Biochemist: The target is alpha-ribazole phosphatase from Budviciaceae, and the binder is a nanobody. Both sequences are numbered sequentially along the chain shown.
Target sequence: MSLHNTYYVLRHGNSLANQQKIVISDIQHGRDAYGLSPWGIAQVVRTLENWPFPKPDIIFHSDFKRTTETAALVSDHLSVPLKPNPALRERYFGDFEKLDDSHYPPVWQHDAEDPEHEFGNVESLESVCARQMAFIKELEQQYNGKHILLVGHGDPLQILLTHFLDKPLNQHRELVHLETAEVRALIPEYDKA
Starting nanobody, our first reference: EVQLVESGGGQVETGGSLRLSCQASGSISSFDFMAWFRQRPGKEREFVATIEIADNIATYGSSVKGRFTISRDNAKSTVYLQMNSLKPEDTAVYYCYAVRNERDSWGQGTQVTVSS

Predicted structure:
Amino acid sequence: MSLHNTYYVLRHGNSLANQQKIVISDIQHGRDAYGLSPWGIAQVVRTLENWPFPKPDIIFHSDFKRTTETAALVSDHLSVPLKPNPALRERYFGDFEKLDDSHYPPVWQHDAEDPEHEFGNVESLESVCARQMAFIKELEQQYNGKHILLVGHGDPLQILLTHFLDKPLNQHRELVHLETAEVRALIPEYDKA
Amino acid sequence: EVQLVESGGGQVETGGSLRLSCQASGSISSFDFMAWFRQRPGKEREFVATIEIADNIATYGSSVKGRFTISRDNAKSTVYLQMNSLKPEDTAVYYCYAVRNERDSWGQGTQVTVSS
């Protein structure tokens, strides 16, 4: 896919959900709760002090509290406008919502077998990829030659990165882990510009 | 498990200086990092400064950068916050915060009051 804009992805900083080791993937639970931990705030500030890319022209972010707070720190530090968009939301983990994070490996095993599975009413890999790609297609129609930062969640951003590497979505857990508050270029060749 | 005790708060005039101390109940060499947060009247707790213990890298909030300096003394298991050029908006309860093995701890806080 040939893009007219340059995209960067940022996973939110450590959150209260991460500290509690629980799954918070429903917007009804994550919009107004489970924001950044004090550790997550410090992580994001450190990323900003060592920002490795050109300054973004605009930030789009998931409307979960943890991603909203991460985007706000970036916007304030870099003086860049931001807009929320639900396409960047966390992957919905269905029956595993609010359970401990030990429920992730069974989901990831189903991912490896069938990227369209809905085990436990978990949102499929294809659904996560499709909503993020639809948003990128919208941005490609609205912006040209811009540096765009997307602030989101670990699993959705790894799925998106996997797509842009031309790898099957069922391999999304094989990528180098995207750490909290880590920023990456969406396409590795962005760094060659 | 990790206990953090802040000291050094007090009242000071605008433009003045204070140094806060945070003593940990064990060696800080094993901590992932230590930080200062503050809670201004009617506001939520906000980030002030942090120091990464392994590599000694300090990071500051934008409102204090250039005025505050975080440092440490491993022998005394203590982290310091030197606060210079104080302003009335720096009036807050200052909290020490530490992370070790992905577990966090808070101090009880020390009051800083900056009068005009």

Structural biologist: The structures and the binding outcomes we discuss are all computed predictions, with no experiment behind them.

Biochemist: Begin with serine 30 to glycine, in the binder's CDR1. Ser30 has no steady contact with the target. What does the change do to affinity?

Structural biologist: It is predicted to leave it alone, so the reference stays as it was. Gly30 doesn't reach the target either. With no contact to lose, a neutral result is unsurprising.

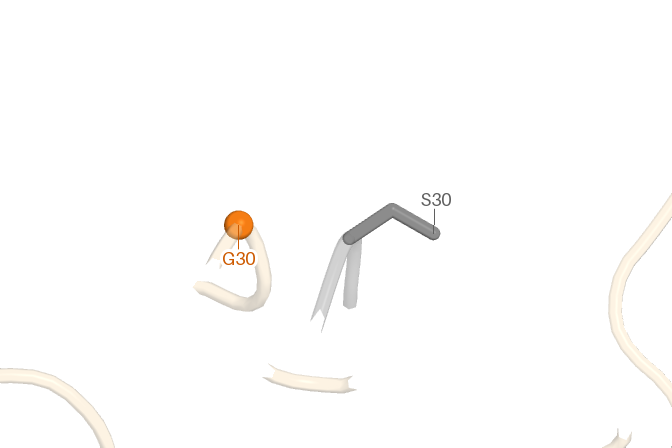
Close-up of serine 30 to glycine, with the old side chain gray and the new one orange; no target residue (blue) is close enough to be drawn. These views use one predicted model apiece and draw its polar contacts as dashes; some don't hold up in repeat predictions, and the text doesn't count them.

Biochemist: Now aspartate 104 to leucine, in CDR3. Asp104 hydrogen-bonds to the target's Gln19. Rate the change as positive, negative or null for affinity.

Structural biologist: Negative, most likely, and by a large margin; the reference stands. The mutant has no reliably predicted pose, so Leu104's contacts can't be read. A plausible reason is that leucine's greasy side chain can't hydrogen-bond to Gln19 as aspartate does.

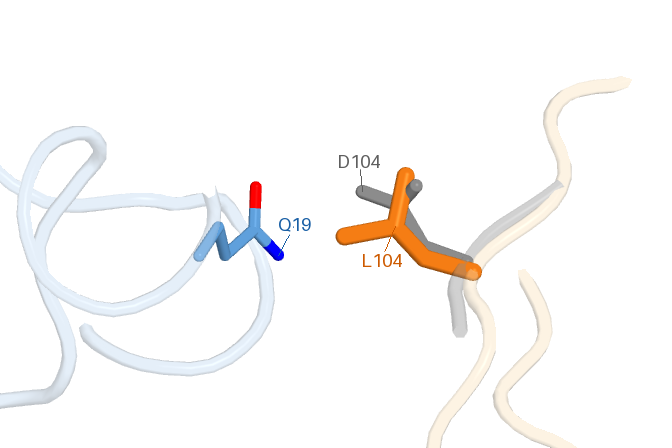
Close-up of aspartate 104 to leucine, the mutant laid onto the earlier design's pose, with the target's Gln19.

Biochemist: Next, two CDR3 changes together: glutamate 102 to asparagine and arginine 103 to lysine. Glu102 forms a salt bridge with the target's Lys21 and packs against its Trp39; Arg103 has no steady contact. Do they disrupt association with the target?

Structural biologist: No, association is predicted to be promoted, and this mutant becomes the reference. Asn102 now packs against the target's Gln19 and Lys21, while Lys103 still touches nothing steadily. Elsewhere, the binder's Asp32 gains packing on Trp39 and its Thr59 on Arg46, though Asp104 loses its hydrogen bond to Gln19. Perhaps a neutral, polar asparagine suits the polar Gln19 better than a charged glutamate, but the two changes can't be separated.

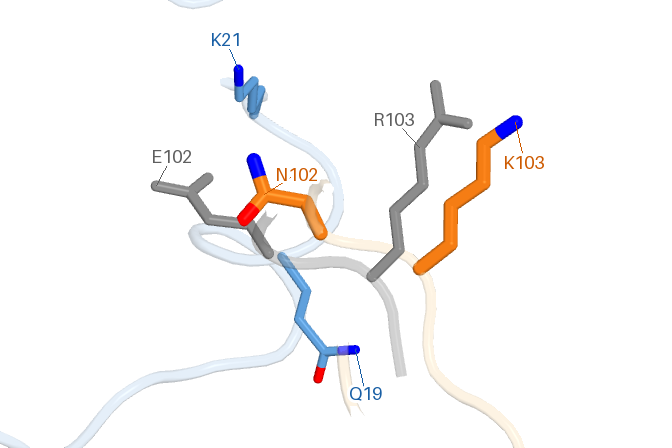
Close-up of glutamate 102 to asparagine and arginine 103 to lysine, the old binder laid onto the new pose, with the target's Gln19 and Lys21.

Biochemist: Two changes in CDR1: phenylalanine 31 to leucine and phenylalanine 33 to alanine. Phe31 has no steady contact; Phe33 packs against the target's Trp39 and Ala42. Claim: this mutant and the reference bind about equally. True or false?

Structural biologist: False, on the predictions: the mutant binds better, and both changes are carried forward. Ala33 keeps only the Trp39 contact, and Leu31 makes none. Around them, the binder's Thr50 now packs on Ala42, Glu52 on Trp39, and Asn102 hydrogen-bonds to the target's Asn14; Asp32 lets go of Trp39. The smaller alanine may make room for these neighbors, though the pair was only tried together.

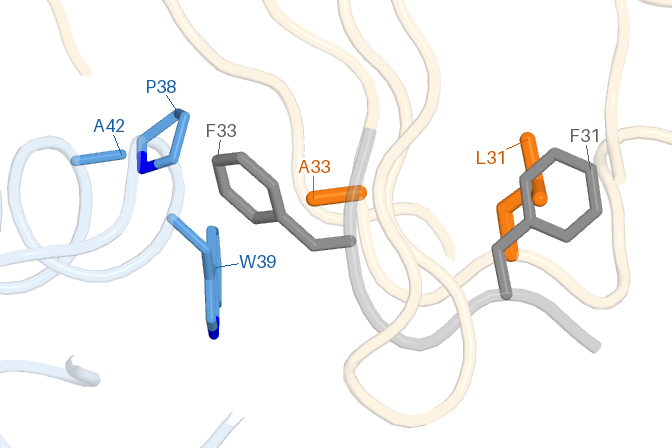
Close-up of phenylalanine 33 to alanine and phenylalanine 31 to leucine, with the target's Pro38, Trp39 and Ala42.

Biochemist: Isoleucine 57 to tyrosine in CDR2, with asparagine 102 to valine in CDR3. Ile57 packs on the target's Arg46; Asn102 packs on Gln19 and hydrogen-bonds to Asn14. What happens to affinity?

Structural biologist: The prediction is that it falls, so neither change is kept. Tyr57 still packs on Arg46 and even gains a hydrogen bond to the target's Asn50. Val102 still packs on Gln19 and bonds to it through its backbone, but the link to Asn14 is gone. Valine's nonpolar side chain can't replace that link, a possible reason for the loss, though the pair hides each change's share.

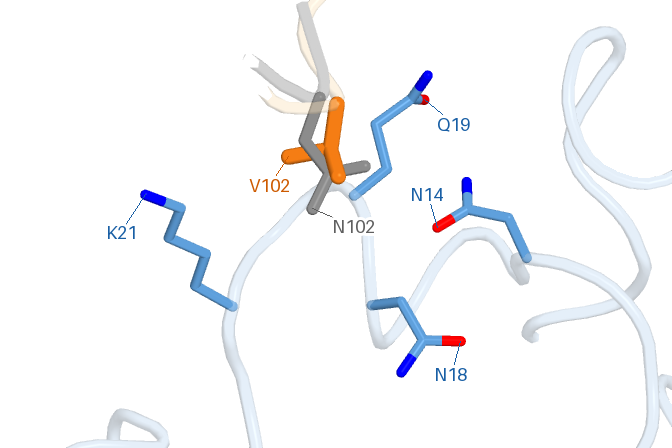
Close-up of asparagine 102 to valine, with the target's Asn14, Asn18, Gln19 and Lys21.

Biochemist: Threonine 50 to asparagine, in CDR2. Thr50 packs against the target's Ala42. Positive, negative or null?

Structural biologist: Negative, most likely; the reference keeps Thr50. Asn50 still packs on Ala42, but the binder's Glu52 gives up its salt bridge with Arg46 and hydrogen-bonds to Trp39 instead, while Asp32 packs on Trp39. Losing that pairing of opposite charges is a likely part of the cost.

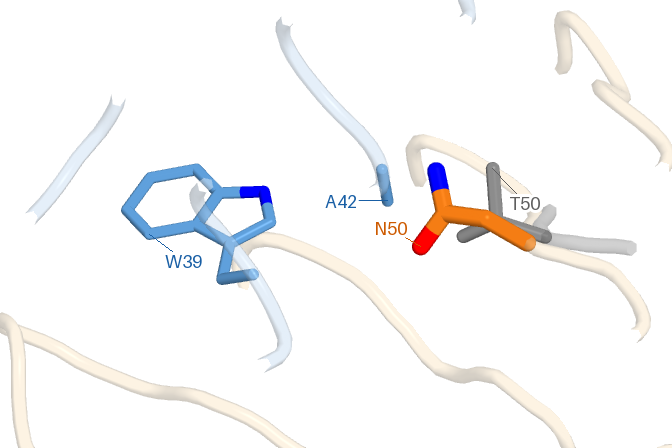
Close-up of threonine 50 to asparagine, with the target's Trp39 and Ala42.

Biochemist: Back to CDR1 for serine 30 to arginine. Ser30 still has no steady contact. Does a large, positive side chain there disrupt association?

Structural biologist: No, association is predicted to be essentially unaffected, and the reference is unchanged. Arg30 finds no steady partner on the target. The position seems too remote for either size or charge to matter much.

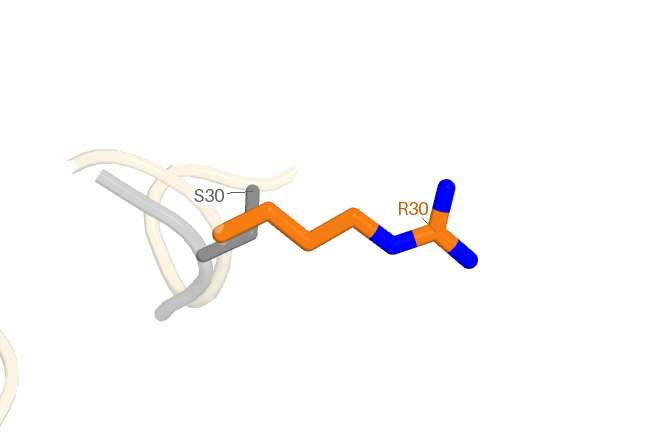
Close-up of serine 30 to arginine; no target residue is close enough to be drawn.

Biochemist: Threonine 59 to asparagine in CDR2, plus aspartate 104 to tyrosine in CDR3. Thr59 packs on the target's Val45 and Arg46; in this reference Asp104 again hydrogen-bonds to Gln19. Claim: mutant and reference bind about equally. True or false?

Structural biologist: False; the mutant is predicted to bind far worse, and the reference holds. No trustworthy pose emerges, so neither new residue's contacts can be described. Tyrosine lacks aspartate's negative charge and is much bulkier, which may hurt beside Gln19, but Asn59 could share the blame.

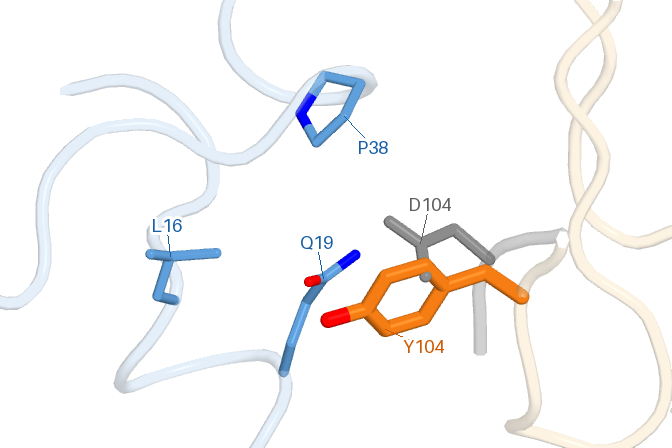
Close-up of aspartate 104 to tyrosine, the mutant laid onto the earlier design's pose, with the target's Leu16, Gln19 and Pro38.

Biochemist: Two CDR2 changes: isoleucine 57 to arginine and threonine 59 to aspartate. Ile57 packs on the target's Arg46, and Thr59 on Val45 and Arg46. What do they do to affinity?

Structural biologist: They are predicted to reduce it severely, so both are dropped. The model gives no dependable pose for the mutant. Arg57 would put a positive charge near the target's positive Arg46, and Asp59 a negative one near its Glu49. Repulsion is a reasonable suspicion, without saying which change matters more.

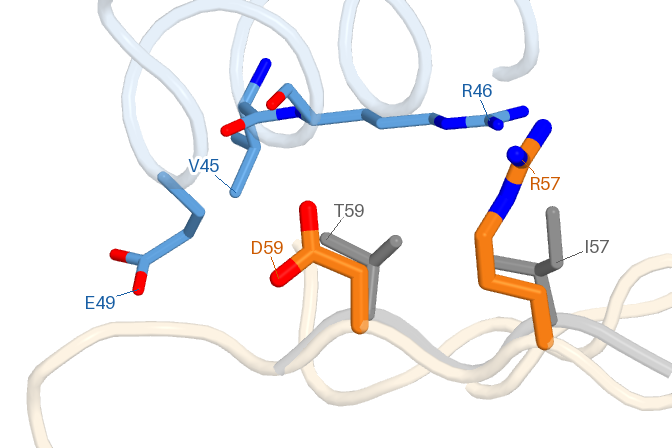
Close-up of threonine 59 to aspartate and isoleucine 57 to arginine, the mutant laid onto the earlier design's pose, with the target's Val45, Arg46 and Glu49.

Biochemist: Threonine 50 to leucine, again in CDR2. Thr50 packs on the target's Ala42. How would you rate it?

Structural biologist: Negative, most likely, so Thr50 stays. Leu50 actually touches more, packing on both Trp39 and Ala42. But the binder's Asn102 loses its hydrogen bond to Asn14. The bulkier side chain may unsettle the fit nearby, so the extra greasy contact doesn't pay for itself.

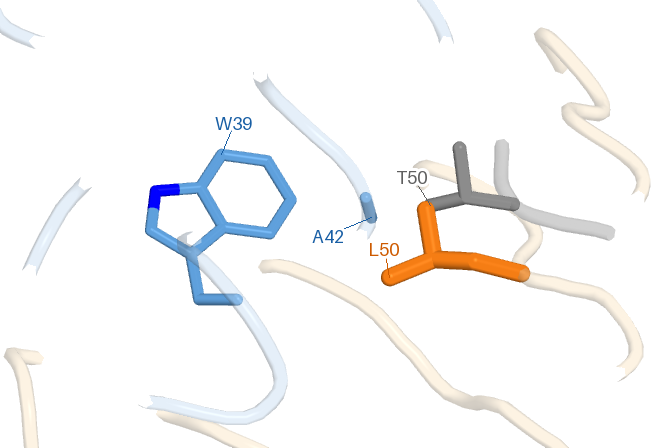
Close-up of threonine 50 to leucine, with the target's Trp39 and Ala42.

Biochemist: Aspartate 104 to glycine, in CDR3. This removes the side chain that hydrogen-bonds to the target's Gln19. Is association disrupted?

Structural biologist: Yes, and strongly, according to the predictions; the reference keeps Asp104. The mutant's pose is too uncertain to read. Glycine has no side chain to offer Gln19, and it may also loosen the loop.

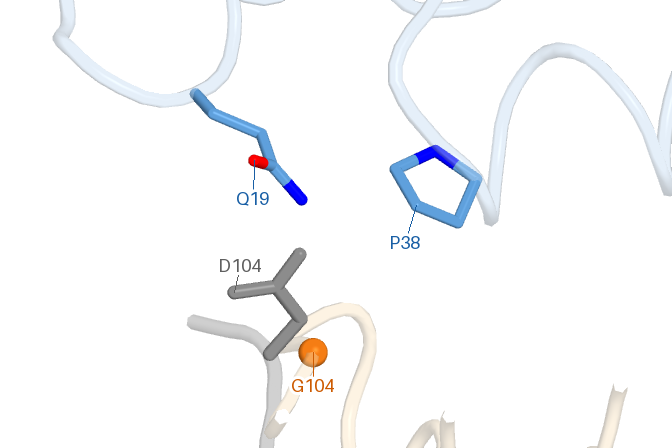
Close-up of aspartate 104 to glycine, with the target's Gln19 and Pro38.

Biochemist: Valine 99 to alanine, also in CDR3. Val99 packs on the target's Trp39. Claim: the mutant binds about as well as the reference. True or false?

Structural biologist: False; it is predicted to bind far worse, and Val99 remains. Again there is no pose to rely on. Alanine offers less nonpolar surface to the broad, aromatic Trp39, which probably weakens the packing.

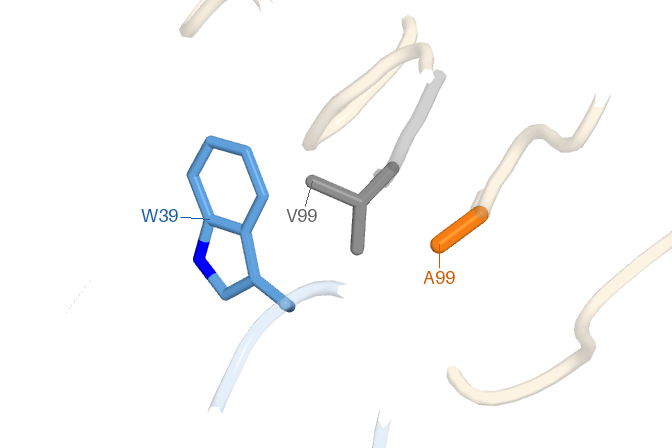
Close-up of valine 99 to alanine, with the target's Trp39.

Biochemist: Isoleucine 57 to proline in CDR2, with asparagine 102 to leucine in CDR3. Ile57 packs on the target's Arg46; Asn102 packs on Gln19 and hydrogen-bonds to Asn14. What is the effect on affinity?

Structural biologist: A large predicted drop, so the reference is untouched. The binder shifts on the target. Pro57 has no steady contact, Leu102 only grazes Asn14, Asn18 and Gln19, and the binder's Glu52 no longer packs on Arg46. Leucine can't hydrogen-bond through its side chain in this polar patch, a likely handicap, but rigid Pro57 may contribute as well.

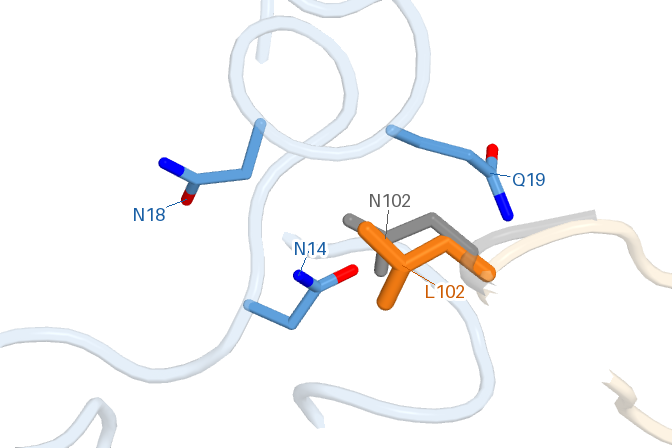
Close-up of asparagine 102 to leucine, with the target's Asn14, Asn18 and Gln19.

Biochemist: Valine 99 to tyrosine, in CDR3. Val99 packs on the target's Trp39. Positive, negative or null?

Structural biologist: Positive, most likely, and Tyr99 joins the reference. It still packs on Trp39, presumably with more surface and an aromatic ring to match. Nearby, the binder's Asn102 swaps its hydrogen bond to Asn14 for one to the backbone of the target's Asn18, and Asp104 adds packing on Pro38.

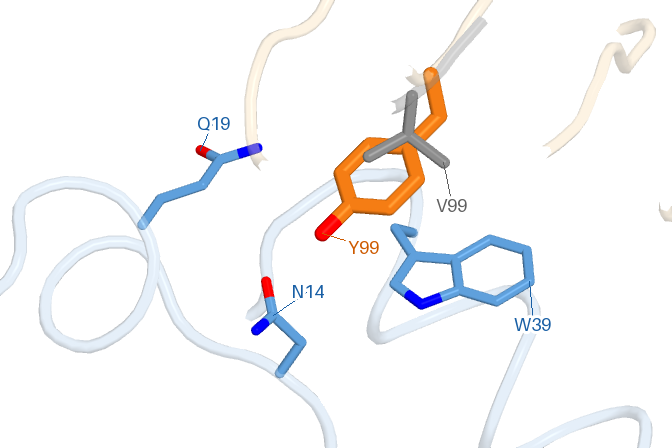
Close-up of valine 99 to tyrosine, with the target's Asn14, Gln19 and Trp39.

Biochemist: Alanine 33 to tyrosine in CDR1, with isoleucine 57 to threonine in CDR2. Ala33 packs on the target's Trp39 and Ile57 on its Arg46. Does the pair disrupt association?

Structural biologist: Yes, badly, by prediction; both changes are discarded. Tyr33 keeps the Trp39 packing and adds a hydrogen bond to that residue's backbone, yet Thr57 hardly meets Arg46. The binder's Asn102 also loses its packing on Gln19, and Asp104 its packing on Pro38. Bulk at position 33 may crowd the neighbors, though Thr57's weaker contact could matter too.

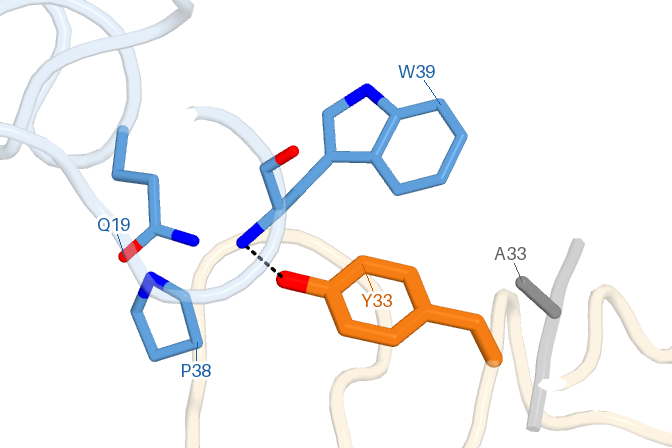
Close-up of alanine 33 to tyrosine, with the target's Gln19, Pro38 and Trp39.

Biochemist: Two CDR3 changes: tyrosine 97 to phenylalanine and aspartate 104 to glycine. Tyr97 packs on the target's Pro38 and hydrogen-bonds to the backbone of Trp39; Asp104 hydrogen-bonds to Gln19 and packs on Pro38. Claim: mutant and reference bind about equally. True or false?

Structural biologist: False; the mutant is predicted to bind far worse, and the reference carries on. Its pose can't be trusted. Phenylalanine lacks the hydroxyl tyrosine uses for hydrogen bonding, but glycine 104 alone was already very damaging in an earlier reference, so Phe97's share is unknown.

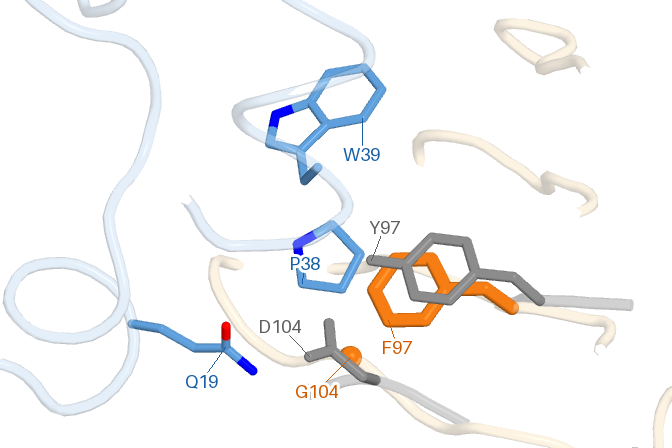
Close-up of tyrosine 97 to phenylalanine and aspartate 104 to glycine, with the target's Gln19, Pro38 and Trp39.

Biochemist: Alanine 58 to leucine, in CDR2. Ala58 makes no steady contact with the target. What does the change do to affinity?

Structural biologist: It is predicted to raise it, so Leu58 enters the reference. Yet Leu58 makes no steady contact either, and the contacts don't explain the gain.

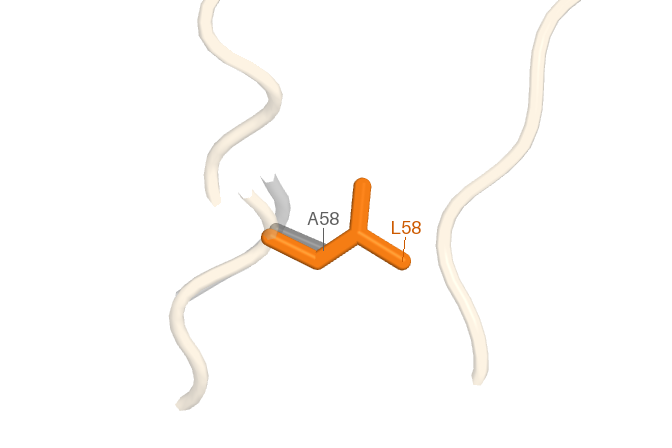
Close-up of alanine 58 to leucine; no target residue is close enough to be drawn.

Biochemist: Alanine 33 to valine in CDR1, with aspartate 104 to methionine in CDR3. Ala33 packs on the target's Trp39; Asp104 hydrogen-bonds to Gln19 and packs on Pro38. How do you rate the pair?

Structural biologist: Negative, most likely, and heavily so; neither is kept. No confident placement is predicted. Methionine lacks aspartate's charge and hydrogen-bonding ability, which may be the main problem, but Val33 can't be cleared.

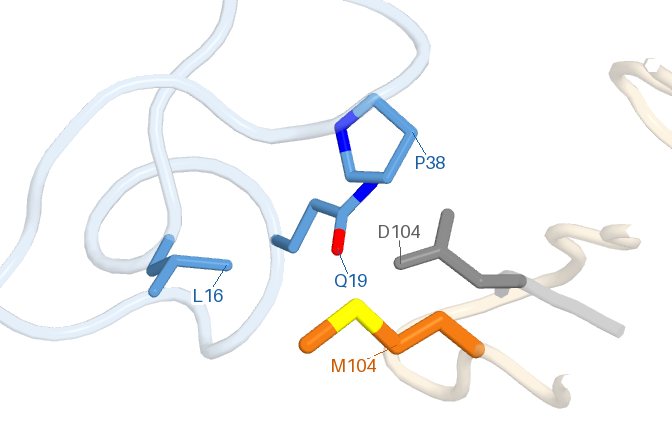
Close-up of aspartate 104 to methionine, with the target's Leu16, Gln19 and Pro38.

Biochemist: Which design is best overall, then?

Structural biologist: The reference with Leu31, Ala33, Leu58, Tyr99, Asn102 and Lys103. It is predicted to bind far better than the starting nanobody, through a confidently modelled interface.
Final nanobody: EVQLVESGGGQVETGGSLRLSCQASGSISSLDAMAWFRQRPGKEREFVATIEIADNILTYGSSVKGRFTISRDNAKSTVYLQMNSLKPEDTAVYYCYAYRNNKDSWGQGTQVTVSS

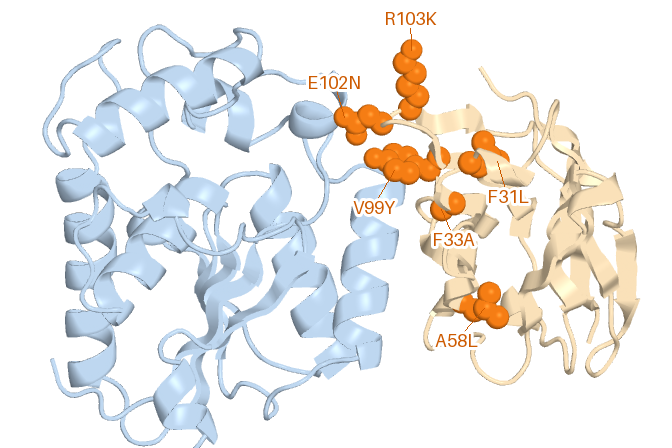
The whole final complex, target pale blue and binder pale orange, with the side chains that differ from the start as orange spheres.

Biochemist: So what does this target want from a binder?

Structural biologist: The predictions favor an aromatic side chain at binder position 99 against the target's Trp39: tyrosine beats valine, and alanine is poor. They favor aspartate at 104, facing Gln19 and Pro38; leucine and glycine each fail alone, and tyrosine and methionine fail in pairs. At 102, a polar asparagine looks best beside Asn18 and Gln19, though every change there came with a partner.

In CDR2, keep Thr50: both asparagine and leucine cost affinity in the models. Keep Glu52 as the negative partner for Arg46. Ile57 and Thr59 also look worth keeping near Arg46, but their replacements were only tried in pairs. Small alanine at 33 seems to suit Trp39, with the same caution. Tyr97, Phe37 and Trp106 pack on Pro38, Phe47 covers Ala42 and Val45, and Lys65 pairs with Glu49; apart from Tyr97, none of these was varied.

Avoid trading polar groups for greasy ones near Gln19, and don't assume that an added contact means better binding. Position 30 appears free to vary, while Leu58 is a reminder that a predicted gain can come without a visible contact.